Designing a minibinder for NirD, one mutant at a time

The target is the nitrite reductase small subunit NirD from an unclassified Salinibacterium.

Target sequence: MTLLESPPHHAPPLLFAPQWHTVCSSSELESGWAVAALVGDRQVAIAVVGGEVFAVSHLDPMSGAPVMARGIVGSRRAEGEGHRPTITSPLLKQVYDLRTGRCYNDPDLMLECYPTRVVDGMVEVGVPM

Starting binder: RRVVRPAVTRSANDPNARLRDVETDQVMYVYVPAEEGLEPGERIVIEMPDGPHDYVIESLAPR

All structures and outcomes here are computed, not measured.

Q: Is the binder mutant with p.Arg10Lys, p.Met28Arg and p.Pro49Asn predicted to improve on the starting design?

A: No, it is a large step backward, with no reliable placement on the target. The binder's strand residue Met28 rests against target Ala36 and Leu38, a nonpolar patch that may not suit charged arginine.

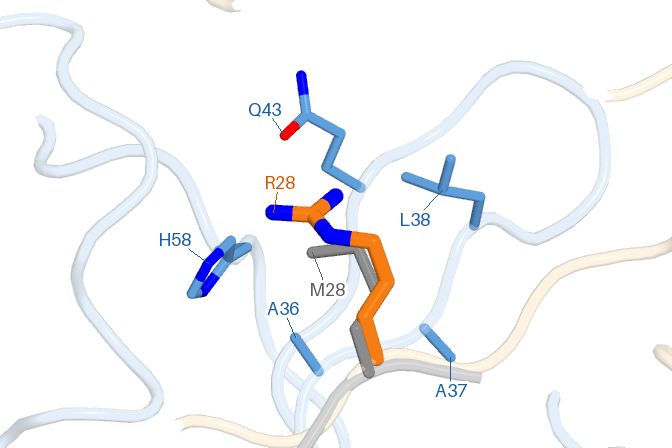
p.Met28Arg overlaid on the earlier pose near target Ala36 and Leu38, with the old side chain gray, the new one orange and target residues blue. Each close-up shows one of several predicted models, with close polar atoms joined by dashes; some don't hold up in repeat predictions, and the text doesn't count them.

Q: My budget covers only predicted gains in binding. Do p.Ser11Gln, p.Tyr29Arg and p.Pro49Tyr qualify?

A: They don't; predicted binding drops sharply, and docking is uncertain. Binder Tyr29 lies against target Val23, Cys24, Val35 and Ala37 and hydrogen-bonds to Glu28. Arginine could pair with that glutamate but probably fits the nonpolar surface poorly.

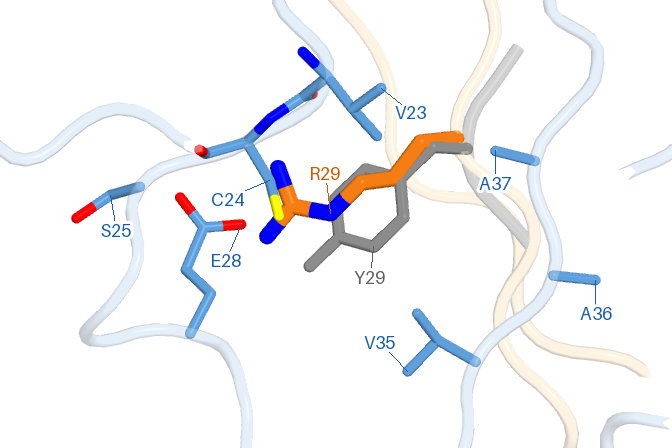
p.Tyr29Arg on the earlier pose, near target Val23, Glu28 and Val35.

Q: What is the expected outcome of p.Asp14Glu, p.Arg18Met and p.Tyr29Gln?

A: Probably much weaker binding, with no dependable pose. The binder gives up its ring at 29 and Arg18's salt bridge to target Glu28, while lengthening the loop side chain that hydrogen-bonds to target His21 and Thr22. Any of these could matter.

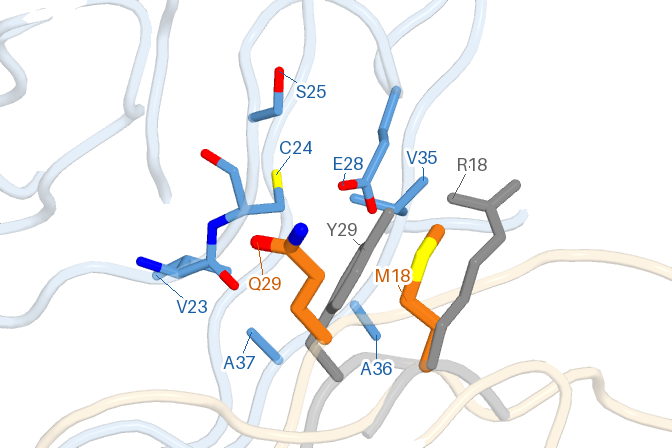
p.Tyr29Gln and p.Arg18Met on the earlier pose, near target Val23 and Glu28.

Q: Are p.Ser11Leu, p.Asn13Thr and p.Val27Phe predicted to beat the best design so far?

A: No, they fall far behind. Like valine, binder Phe27 contacts target Val35 and shares backbone hydrogen bonding with Ala36. Binder Arg18 loses its salt bridge and position 11 its light touch on target Gly40, but the contacts do not clearly explain so large a drop.

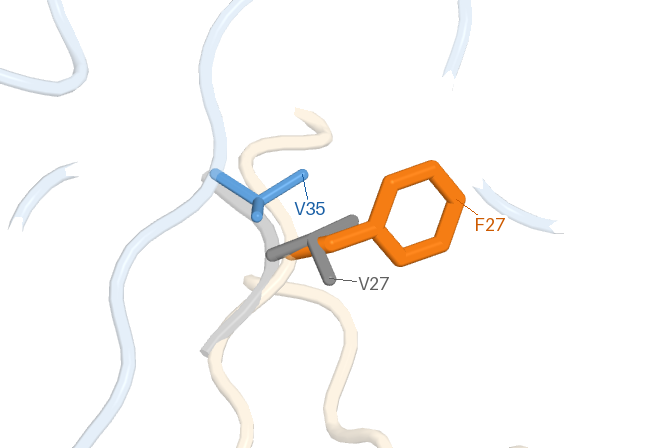
p.Val27Phe beside target Val35.

Q: Do p.Asp14Glu, p.Arg18Ala and p.Pro49Glu qualify as a predicted gain?

A: They don't; modelled binding plunges and the placement is unreliable. Glutamate keeps binder Asp14's charge but may overshoot target His21 and the Thr22 backbone. Alanine at 18 also cannot form a salt bridge, so the cause is unclear.

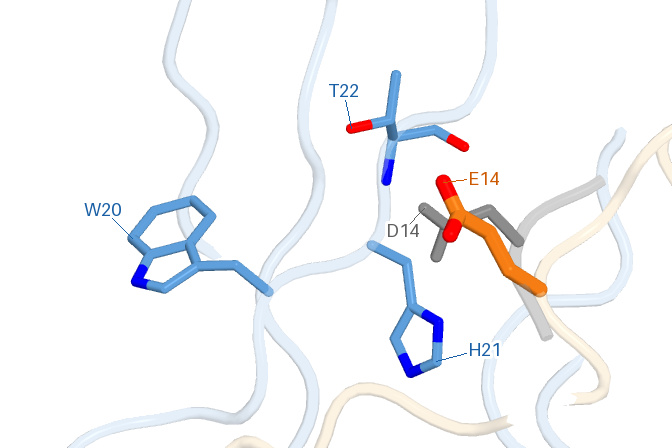
p.Asp14Glu on the earlier pose, near target His21 and Thr22.

Q: What should we expect from p.Asp25Lys, p.Gln26Arg and p.Met48Thr?

A: Probably diminished binding. Binder Gln26 hydrogen-bonds to the backbone of target Ala34 and Arg70; arginine keeps only the latter and trades contact with Ala69 for Trp33. A positive charge beside target Arg70 may be unwelcome. Binder Asp50 gains a salt bridge to that arginine but leaves target Pro66.

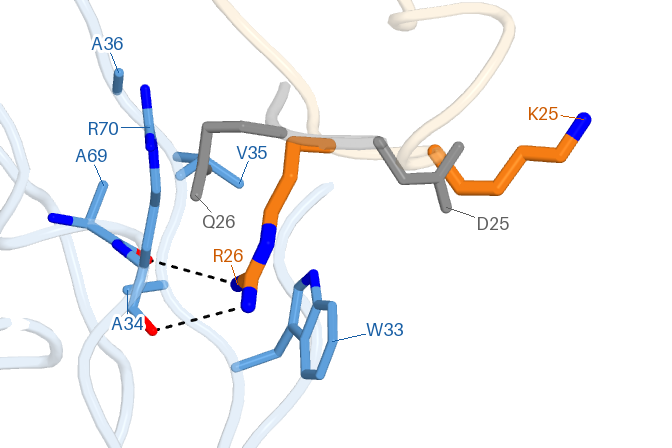
p.Gln26Arg and p.Asp25Lys near target Trp33, Ala34 and Arg70.

Q: Would p.Thr9Phe, p.Asp14Pro and p.Glu42Asp be a predicted improvement?

A: No, a major setback, with no trustworthy pose. Binder positions 9 and 42 have little or no target contact beforehand. Suspicion falls on proline, which cannot reproduce binder Asp14's side-chain hydrogen bonds.

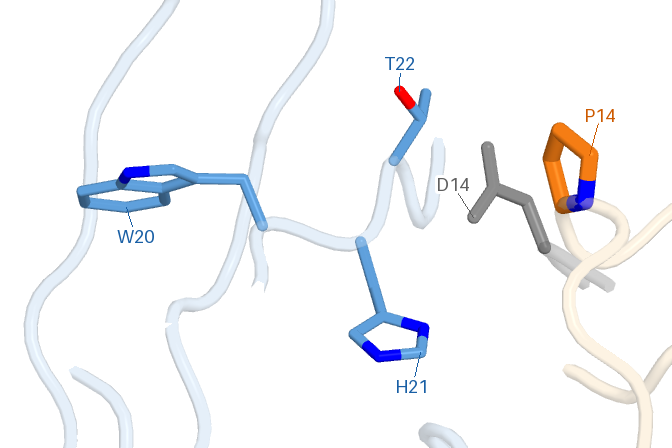
p.Asp14Pro near target His21 and Thr22.

Q: If only predicted gains are worth paying for, do p.Ala12Val and p.Tyr29Ala qualify?

A: They don't; expected binding falls steeply, and no convincing complex emerges. Binder Ala12 only grazes target His21, so the likelier cause is removing the ring that covers target Val23, Cys24, Val35 and Ala37.

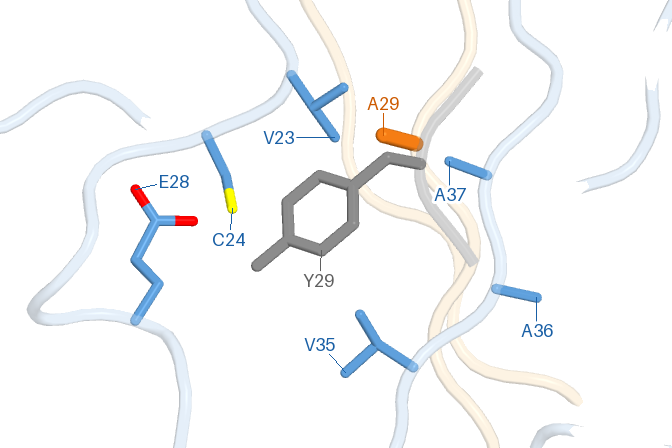
p.Tyr29Ala on the earlier pose, near target Val23, Cys24, Val35 and Ala37.

Q: What is the expected outcome of p.Val8Ile, p.Gln26His and p.Tyr29Phe?

A: Probably far weaker binding, in a different pose. Binder His26 now meets target Arg76, Thr88 and Val95, while Phe29 merely brushes target Ile72 and Val73. Phenylalanine lacks the hydroxyl that reaches target Glu28, but no single edit can be blamed for the move.

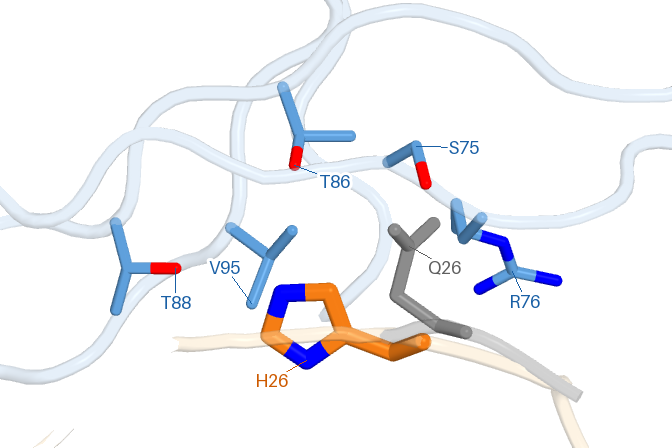
p.Gln26His near target Arg76, Thr88 and Val95, with the old binder overlaid on the new pose.

Q: Are p.Val4Ile, p.Gln26Ile and p.Leu38Val predicted to improve on the best design so far?

A: Yes, and all three carry forward. Binder Ile26 gives up glutamine's hydrogen bonds and nestles against target His58 and Arg70, whose ring and long carbon chain may suit a nonpolar neighbor. Binder Met28 loses contact with target Leu38. Binder positions 4 and 38 stay off the interface, so Ile26 is the likeliest contributor, though it is not tested alone.

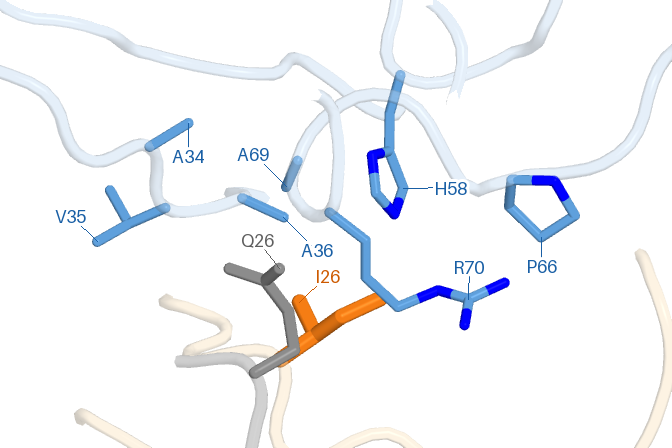
p.Gln26Ile near target His58 and Arg70.

Q: Do p.Arg10Leu, p.Ile26Leu and p.Val30Gly earn a place on predicted binding?

A: They don't; it goes down. Binder Leu26 touches target Ala69 and Arg70 but misses His58, suggesting that shape matters. Binder position 10 also lets go of target Asp41, and glycine may loosen the strand at 30.

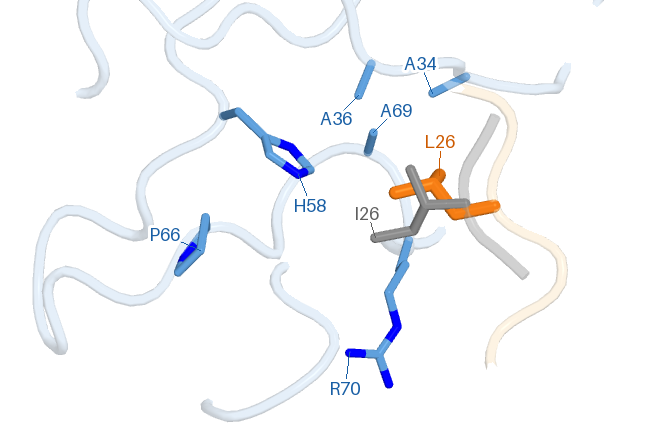
p.Ile26Leu near target His58, Ala69 and Arg70.

Q: What should we expect from p.Asn13Asp and p.Asp50Gly?

A: Probably diminished binding. Binder position 13 skims target His21 either way. Glycine at 50 removes the loop's contact with target Pro66, and binder Ile26 slips off target His58, so Asp50 may help seat this edge of the interface.

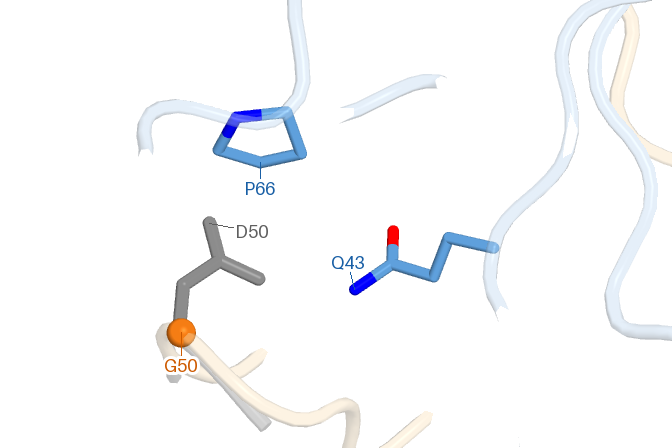
p.Asp50Gly near target Gln43 and Pro66.

Q: Is the mutant with p.Asn13Arg, p.Asp14Pro and p.Ile26Gln predicted to be an improvement?

A: No, it is far worse and cannot be placed reliably. The starting binder docks with Gln26, so that reversal alone seems an unlikely explanation. Losing binder Asp14's hydrogen bonds is more plausible, although Arg13 may contribute.

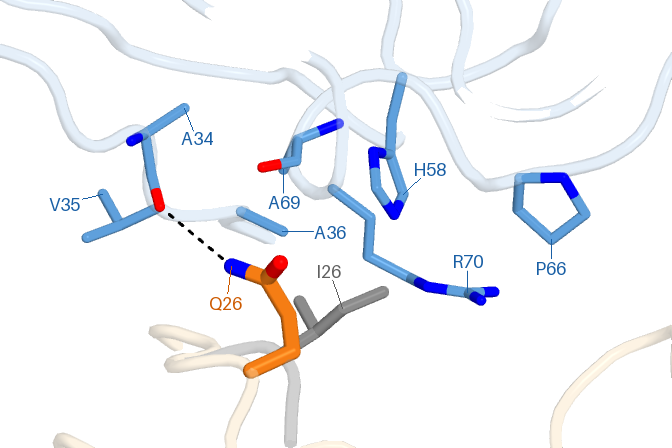
p.Ile26Gln near target His58 and Arg70.

Q: Do p.Ser11Asn and p.Tyr29His qualify on my budget for predicted gains?

A: They qualify; modelled binding goes up, and both carry forward. Binder His29 loses the hydrogen bond to target Glu28 but still covers Val23, Cys24, Val35 and Ala37 and keeps the backbone pairing with Ala36 and Leu38. Binder Asn11 only brushes target Gln19. Elsewhere, binder Pro6 gains contact with target Leu38, and binder Val8 and Thr9 engage target Asp41, the latter backbone to backbone. This closer-fitting loop may explain the gain, which cannot be assigned to either edit.

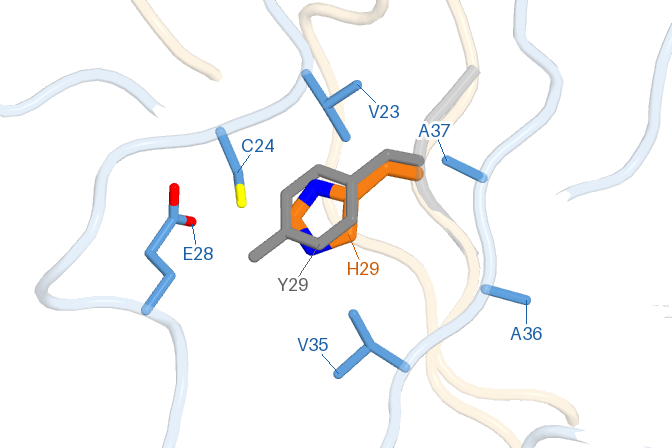
p.Tyr29His near target Val23, Cys24, Glu28, Val35 and Ala37.

Q: What is the expected outcome of p.Arg10Met, p.Ala12Gln and p.Thr24Trp?

A: Probably much weaker binding, with no settled pose. In the best design so far, binder Arg10 hydrogen-bonds to the target's Met129 backbone, which a methionine side chain cannot replicate. Binder Ala12 sits against target Gly40, where glutamine may be crowded, and Trp24 adds bulk near target Arg70.

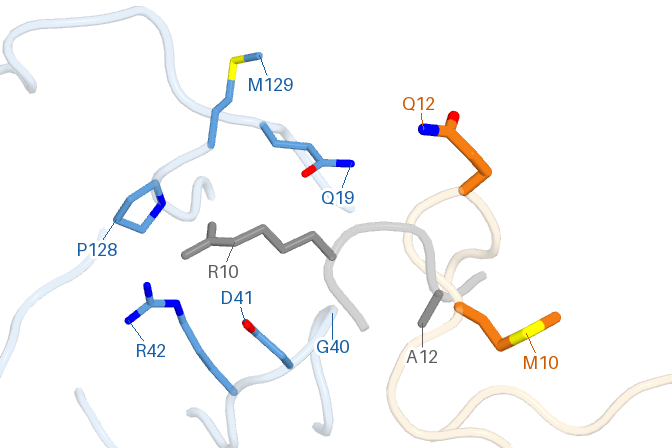
p.Arg10Met and p.Ala12Gln on the earlier pose, near target Gln19, Gly40 and Met129.

Q: Are p.Val8Leu, p.Asp14Pro and p.His29Tyr predicted to beat the best design so far?

A: No, they are a large step backward. Binder Tyr29 regains its hydrogen bond to target Glu28, but Pro14 retains only a contact with target Thr22. The binder's loop also loosens from target Gly40 and Asp41, and these losses probably outweigh the restored bond.

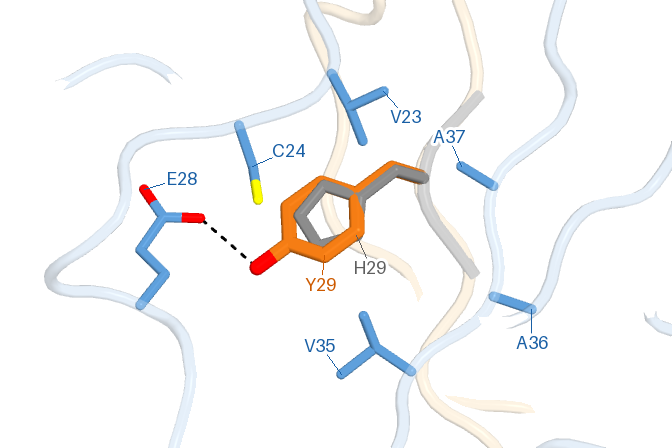
p.His29Tyr near target Val23, Glu28 and Val35.

Q: Do p.Ala7Thr and p.Asp14Val qualify as a predicted gain?

A: They don't; computed binding falls sharply. Binder Val14 touches target Thr22 without aspartate's hydrogen bonds, and Thr7 has no lasting contact. Binder Thr9 and Arg10 lose their bonds to target Asp41 and Met129, suggesting that Asp14 helps hold the whole loop in place.

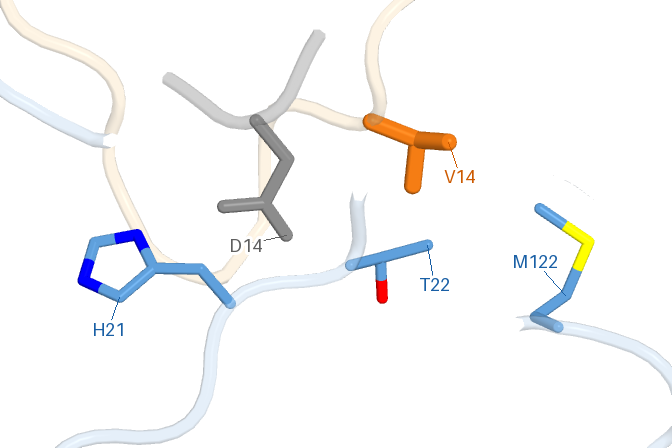
p.Asp14Val near target His21 and Thr22.

Q: Which design is best overall?

A: The one carrying p.Val4Ile, p.Ser11Asn, p.Gln26Ile, p.Tyr29His and p.Leu38Val. It is predicted to bind far better than the start, with a confidently modelled interface.

Final binder: RRVIRPAVTRNANDPNARLRDVETDIVMHVYVPAEEGVEPGERIVIEMPDGPHDYVIESLAPR

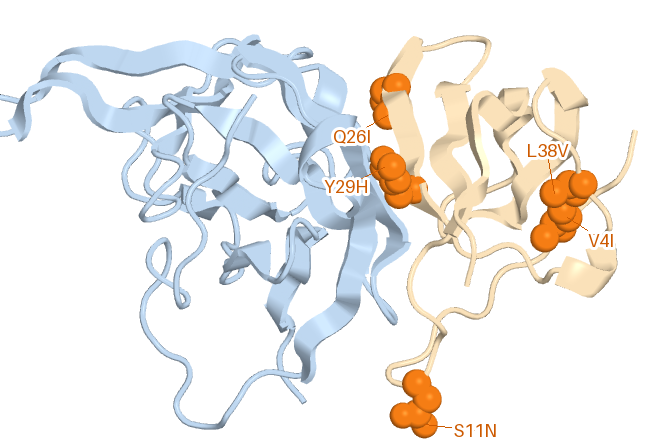
The final complex, with the target pale blue, the binder pale orange and side chains that differ from the start as orange spheres.

Q: What does this target want from a binder?

A: The predictions favor a binder strand whose positions 27 and 29 pair with the backbone of target Ala36 and Leu38. Along it they favor isoleucine at 26 against target His58 and Arg70, valine at 27, methionine at 28, and histidine or tyrosine at 29 over target Val23, Cys24, Val35 and Ala37.

In the binder's loops, they favor Asp14 bonding to target His21 and Thr22, Arg10 reaching target Met129, a small residue at 12, Thr9's backbone meeting target Asp41, and Asp50 beside target Gln43 and Pro66. Binder Arg18 supplies a polar link to target Glu28.

They disfavor replacing binder Asp14 or Arg18, putting arginine at 26, 28 or 29, removing the ring at 29, and using glycine at 30 or 50. Phenylalanine at 27 or 29 also appears only in much poorer mutants. Because every mutant combines edits, these preferences remain inferences.